The starting design was a nanobody that sat against the β-strands of a DUF3168 domain-containing protein from Armatimonadota.

Target sequence: MPVETLAAARWLYNVLTTDSQLAALCGSRVFQYRVPASEAFPVVVFQMQAASLDLRADNRRVASKASYACKAIRKGNDFVSLAPIARRIDALLEMQSGTNQDGVVATCTRDFPLEYLERTDEGDDYAHLGGVYRLLIVGA

Starting design: QVQLQESGGGLVQAGGSLRLSCAASGNISSIDYMGWYRQAPGKEREFVAAITNRGILLYADSVKGRFTISRDNAKNTVYLQMNSLKPEDTAVYYCASGFNDYWGQGTQVTVSS

Predicted structure:
Amino acid sequence: MPVETLAAARWLYNVLTTDSQLAALCGSRVFQYRVPASEAFPVVVFQMQAASLDLRADNRRVASKASYACKAIRKGNDFVSLAPIARRIDALLEMQSGTNQDGVVATCTRDFPLEYLERTDEGDDYAHLGGVYRLLIVGA
Amino acid sequence: QVQLQESGGGLVQAGGSLRLSCAASGNISSIDYMGWYRQAPGKEREFVAAITNRGILLYADSVKGRFTISRDNAKNTVYLQMNSLKPEDTAVYYCASGFNDYWGQGTQVTVSS
């Protein structure tokens, strides 16, 4: 298990669950990859999109790059109501850093915005609004 | 777009010092980190040092204790102070930024024994 993915996930989860402004908007409903079936909306989801080995020296990895989608989700076709949540996520992540027991997120930068409508087989709509963030990570 | 310009390379005897500079211009508010790579003839380009927008410093093990990276935000310039230079530090040194989205043209450092 790559240590950098643990460091990134821990940092993202901690930042997104301990912020009072975000909690007021979505109740600290923050999940990695999958939202529990009975969960209330809106929620925040983060998930790794890609990882690569970067910053190499002396035949060793010094740091890694990883790409994470981080987005707010709500039922229905309502992107406007998600905007305050997406703005707060960006404020918490853009150009930020942090240290935890699994490593260091040395910087985090939004690579591009993320906006789309998901439609389930049952015909339900889910709006997704957020960004794809690139992280520079050093393992512990 | 960001443009990077290196300066400060040259010829130096082993044990000597050089200071490299990398001046950034253009849309610099989008830069999340700046740093240095080097490439010796016949070898792969390798990481040397970086400083992030939050002031976190990264170094390759082979340069720790000898090289120091720093930033002058007023000049949008990153410096690499290279002390106790060794012949194996001989390389073209490149400035890079933005997850290596932008690169300078490189500056030659030659350390004679």

All structures and changes in binding described here were predicted, not measured. Numbering runs sequentially along each chain rather than following an antibody scheme, and residues belong to the binder unless marked as the target's.

In CDR1, D32 formed a salt bridge with target R134, and Y33 rested on target L136. CDR2 lay along target M95, S97, A106, T107 and V138. In CDR3, F99 nestled among target K65, R134, L135 and L136, while D101 also paired with target R134. The framework contributed too, with F47 against target L55 and V62 and D61 paired with target R60. Each design was built on the best so far, called the template.

## Design 1: position 58

Mutating L to M at position 58, in CDR2, reduced predicted binding. The leucine had leaned on target V138, whereas the variant could not be placed with confidence. A flexible, unbranched chain may suit this hydrophobic patch less well.

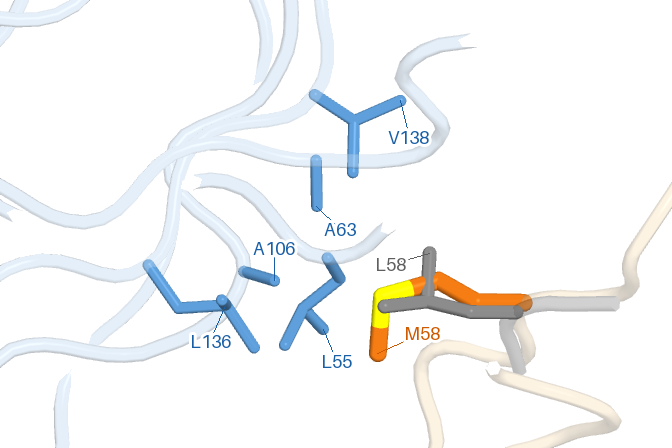
L to M at position 58, with the old side chain gray, the new one orange and target residues, including L136 and V138, blue. These views use one predicted model apiece and draw its polar contacts as dashes; only those that persist from model to model count as bonds in the text.

## Design 2: position 33

With Y to W at position 33, in CDR1, predicted binding was essentially unchanged. Tryptophan kept the contact with target L136 and also reached target L55. The larger ring fitted but brought no evident benefit, so tyrosine stayed.

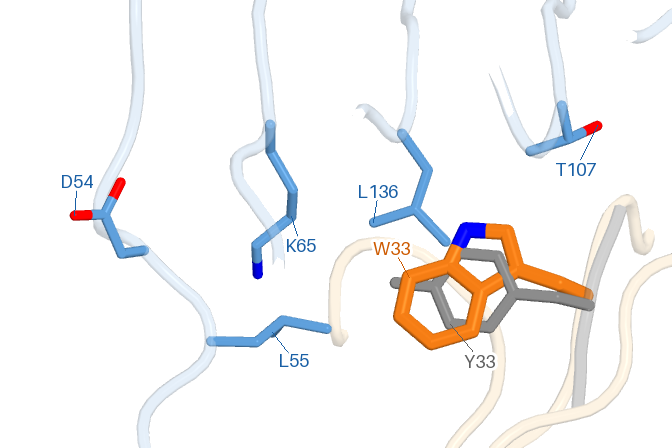
Y to W at position 33, beside target L55 and L136.

## Design 3: positions 31 and 33

Two CDR1 mutations, I to Y at position 31 and Y to I at position 33, left predicted binding about the same. Either residue at 31 only grazed target M95, while I33 drew back from target L136, where the ring had rested. Neither mutation was kept.

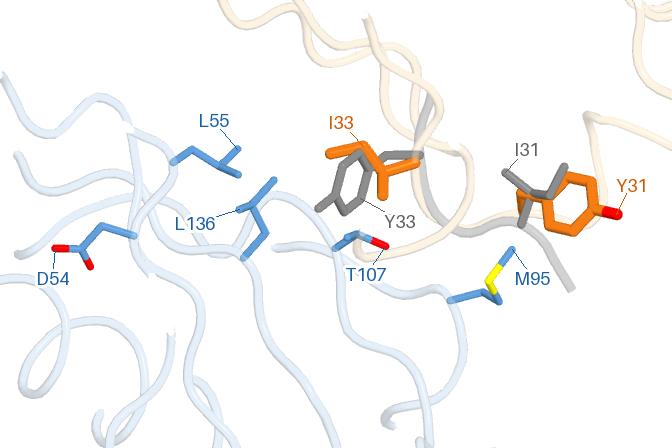
I to Y at position 31 and Y to I at position 33, with target M95 and L136.

## Design 4: position 100

Predicted binding fell with N to H at position 100, in CDR3. The asparagine had merely brushed target L55, and the variant had no reliable placement, so the contacts did not explain the loss.

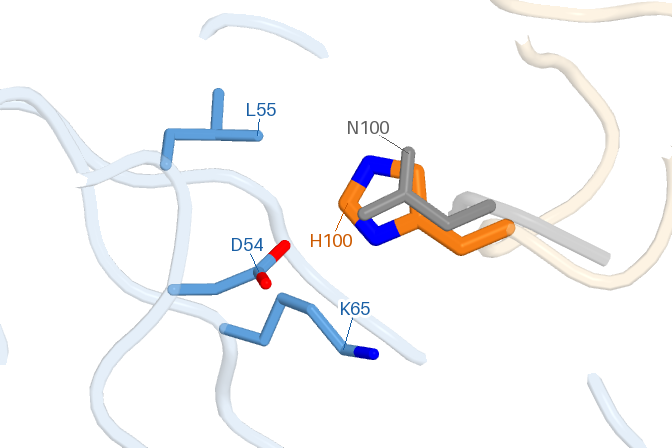
N to H at position 100, laid onto the template's pose near target L55 and K65.

## Design 5: positions 31 and 58

Combining I to V at position 31 with L to I at position 58 improved predicted binding, and this design became the template. V31 still only skimmed target M95, but I58 lay against target L136 as well as V138. Framework S62 lost its backbone hydrogen bond to target D58. The broader hydrophobic contact was a plausible source of the gain, although neither mutation was tested alone.

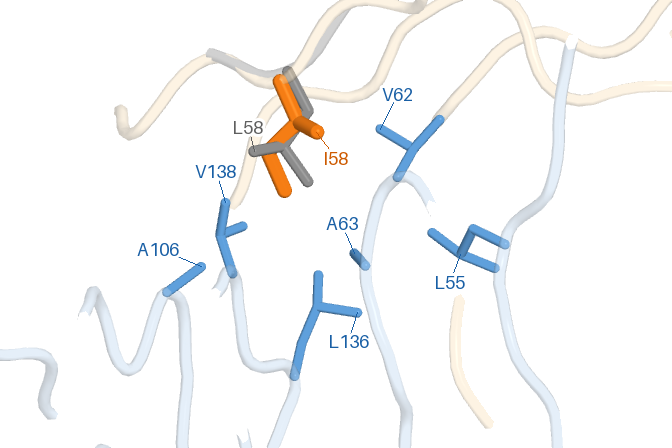
L to I at position 58, with target A106, L136 and V138.

## Design 6: positions 30 and 98

S to A at position 30, in CDR1, together with G to K at position 98, in CDR3, reduced predicted binding. S30 had lightly touched target M95 and R134, and G98 target K65, but neither replacement held a steady contact. The binder shifted, gaining contacts with target S97, V104 and A106 while losing the D32 salt bridge and E46's contacts with target A57 and D58. Lysine's bulk or its charge near target K65 may have contributed, but the two mutations were not separated.

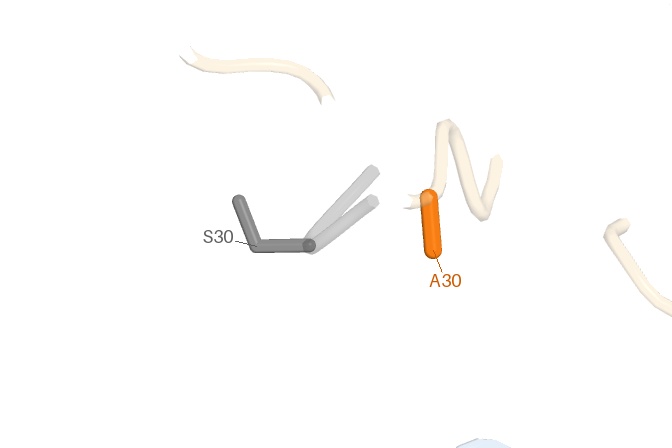
S to A at position 30, with the old binder laid onto the new pose and no target residue close enough to draw.

## Design 7: position 33

Y to Q at position 33 greatly reduced predicted binding. The ring that had rested on target L136 was gone, and no dependable pose emerged. A flexible, polar amide probably made a poor substitute against leucine.

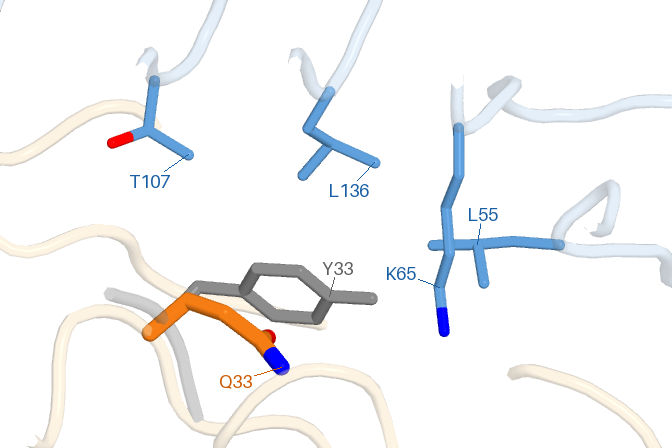
Y to Q at position 33, laid onto the template's pose near target L55 and L136.

## Design 8: position 59

Predicted binding held roughly steady after Y to M at position 59, in CDR2. Both side chains made only glancing contact with target V62. Elsewhere, T52 and N53 lost hydrogen bonds to target A106 and T107, and R54 left target S97, at no apparent cost. The template was retained.

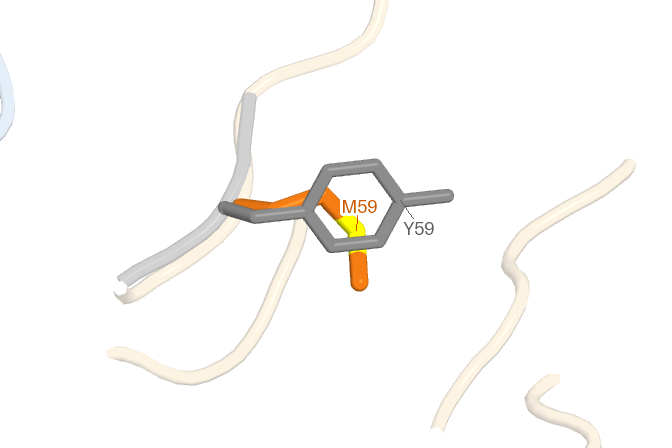
Y to M at position 59, with no target residue close enough to draw.

## Design 9: position 33

On its own, Y to I at position 33 sharply reduced predicted binding. Without the ring on target L136, the binder had no convincing placement. Design 3 had tolerated this mutation alongside Y31 and L58, so its cost apparently depended on the surrounding sequence, for reasons the contacts did not reveal.

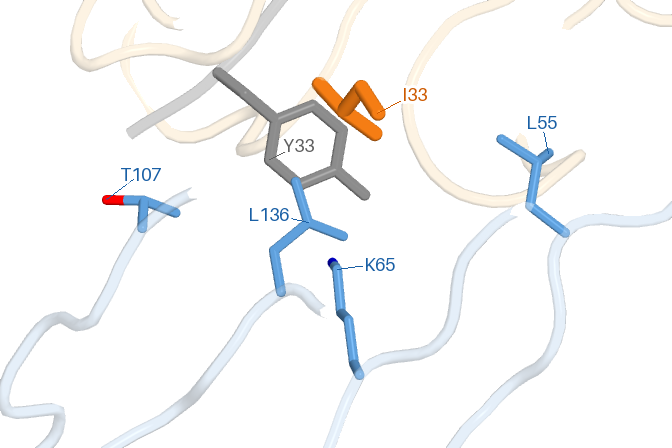
Y to I at position 33, with target L55, T107 and L136.

## Design 10: position 99

F to Y at position 99, in CDR3, brought a large reduction in predicted binding. Phenylalanine had fitted among target K65, R134, L135 and L136, while the variant's pose was uncertain. Tyrosine adds only a hydroxyl, which may have found neither room nor a hydrogen-bond partner there.

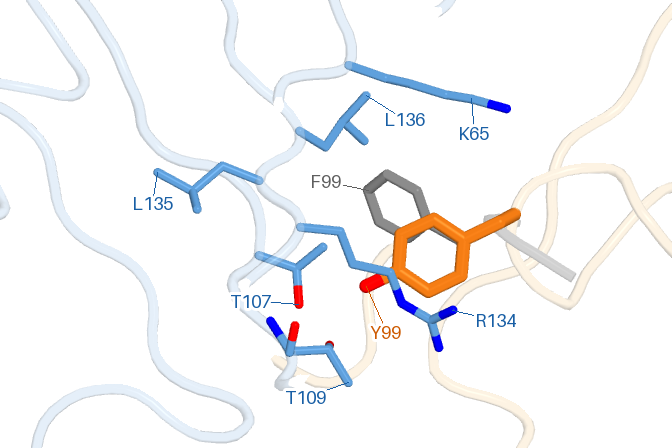
F to Y at position 99, laid onto the template's pose among target K65, R134, L135 and L136.

## Design 11: positions 33 and 53

With Y to R at position 33 and N to I at position 53, predicted binding dropped steeply. Y33 had contacted target L136, and N53, in CDR2, had lain against target M95 and hydrogen-bonded to target T107. The variant could not be positioned reliably. Losing the ring, the amide or both could have been responsible.

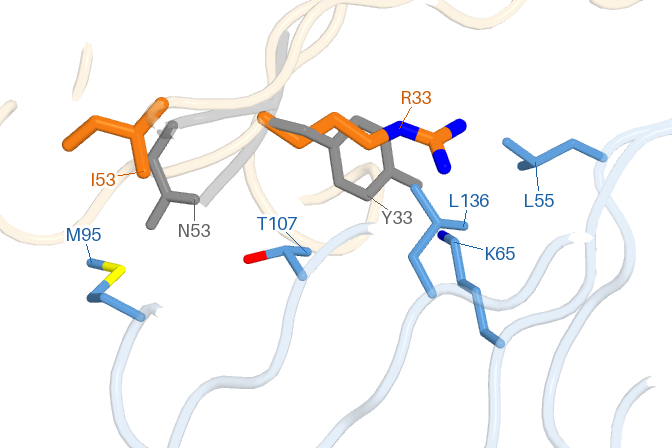
Y to R at position 33 and N to I at position 53, laid onto the template's pose near target M95, T107 and L136.

## Design 12: position 100

N to D at position 100 improved predicted binding and was carried forward. In the template, asparagine had only grazed target R134. Aspartate formed a salt bridge with target K65, and neighbouring F99 gained contact with target T107. Because the two side chains are nearly the same shape, the added negative charge was the likely cause.

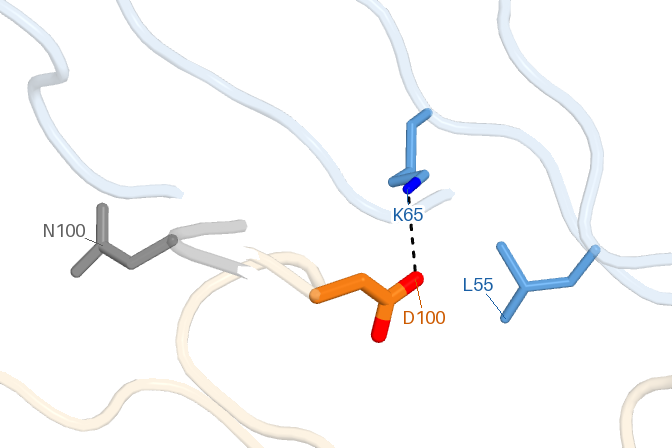
N to D at position 100, with the old binder laid onto the new pose near target L55 and K65.

## Design 13: positions 58 and 100

Pairing I to M at position 58 with D to E at position 100 strongly reduced predicted binding. M58 still met target L136 and V138, and E100 still paired with target K65, although T52 lost its hydrogen bond to the backbone of target A106. Design 8 had lost that bond harmlessly, so the contacts did not account for the drop. The longer, more flexible side chains may have fitted less well.

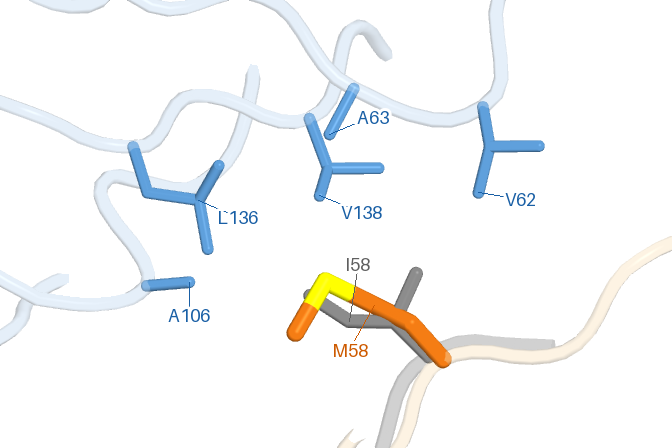
I to M at position 58, with target A106, L136 and V138.

## Design 14: position 54

R to G at position 54, in CDR2, made little difference to predicted binding. Arginine had rested on target S97, whereas glycine held no lasting contact, which suggested that this interaction was dispensable. The template kept R54.

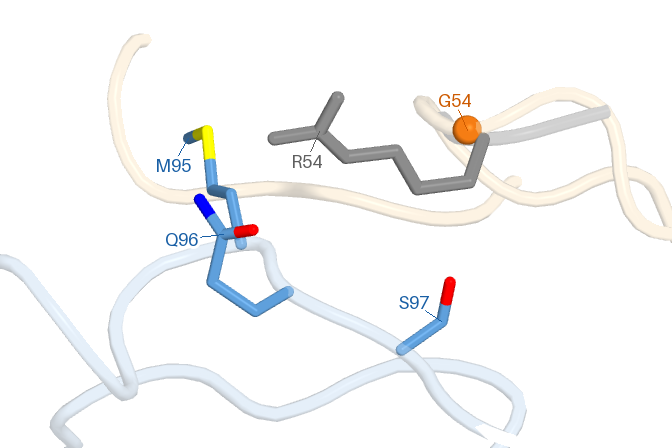
R to G at position 54, beside target M95, Q96 and S97.

## Design 15: position 32

After D to P at position 32, in CDR1, predicted binding improved, giving a new template. Proline gave up the salt bridge to target R134 and the hydrogen bond to target T109, but sat against target T107 as well as M95 and T109. F99 also reached target T109. Nonpolar packing, perhaps with a stiffer loop, seemed to outweigh the lost polar bonds.

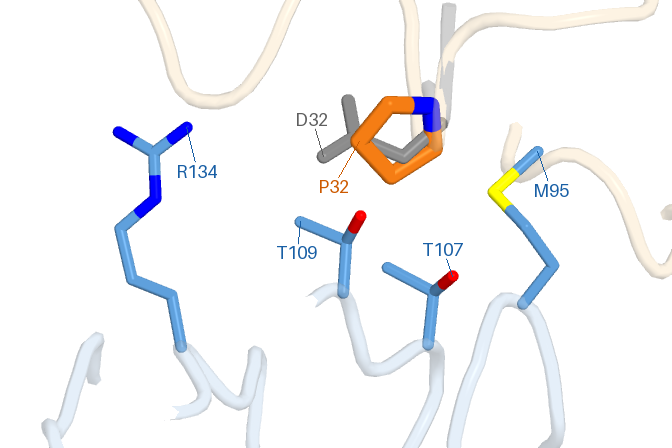
D to P at position 32, with target M95, T107, T109 and R134.

## What the target favored

Design 15 was the best overall, with predicted binding greatly improved over the start. It carried I to V at position 31, D to P at position 32, L to I at position 58 and N to D at position 100.

Final design: QVQLQESGGGLVQAGGSLRLSCAASGNISSVPYMGWYRQAPGKEREFVAAITNRGILIYADSVKGRFTISRDNAKNTVYLQMNSLKPEDTAVYYCASGFDDYWGQGTQVTVSS

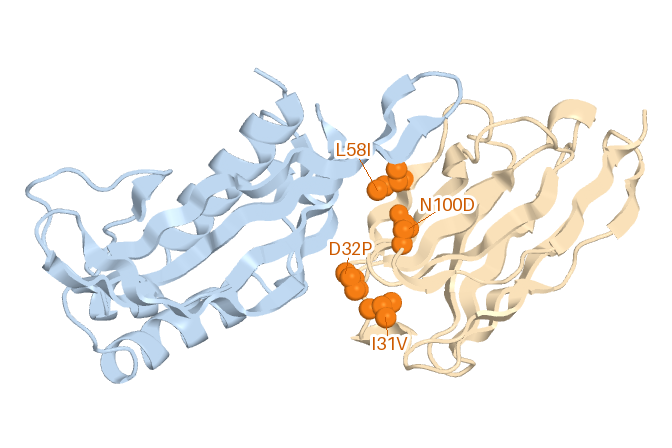
The final complex, with the target pale blue, the binder pale orange and side chains that differ from the start as orange spheres.

The predictions favored close hydrophobic packing around target L136: phenylalanine at 99, an aromatic ring at 33 and a branched side chain at 58, where isoleucine did best in company with V31. They also favored proline at 32 against target M95, T107 and T109, and a short acidic side chain at 100 facing target K65. F47, T52, N53, D61 and D101 supplied further contacts, though none was mutated alone, while positions 54 and 59 tolerated the replacements tried.

The predictions argued against tyrosine at 99, histidine at 100, methionine at 58 and, in most settings, removing the ring at 33. The pairs A30 with K98 and M58 with E100 were also disfavored, the latter even though both residues kept their target partners.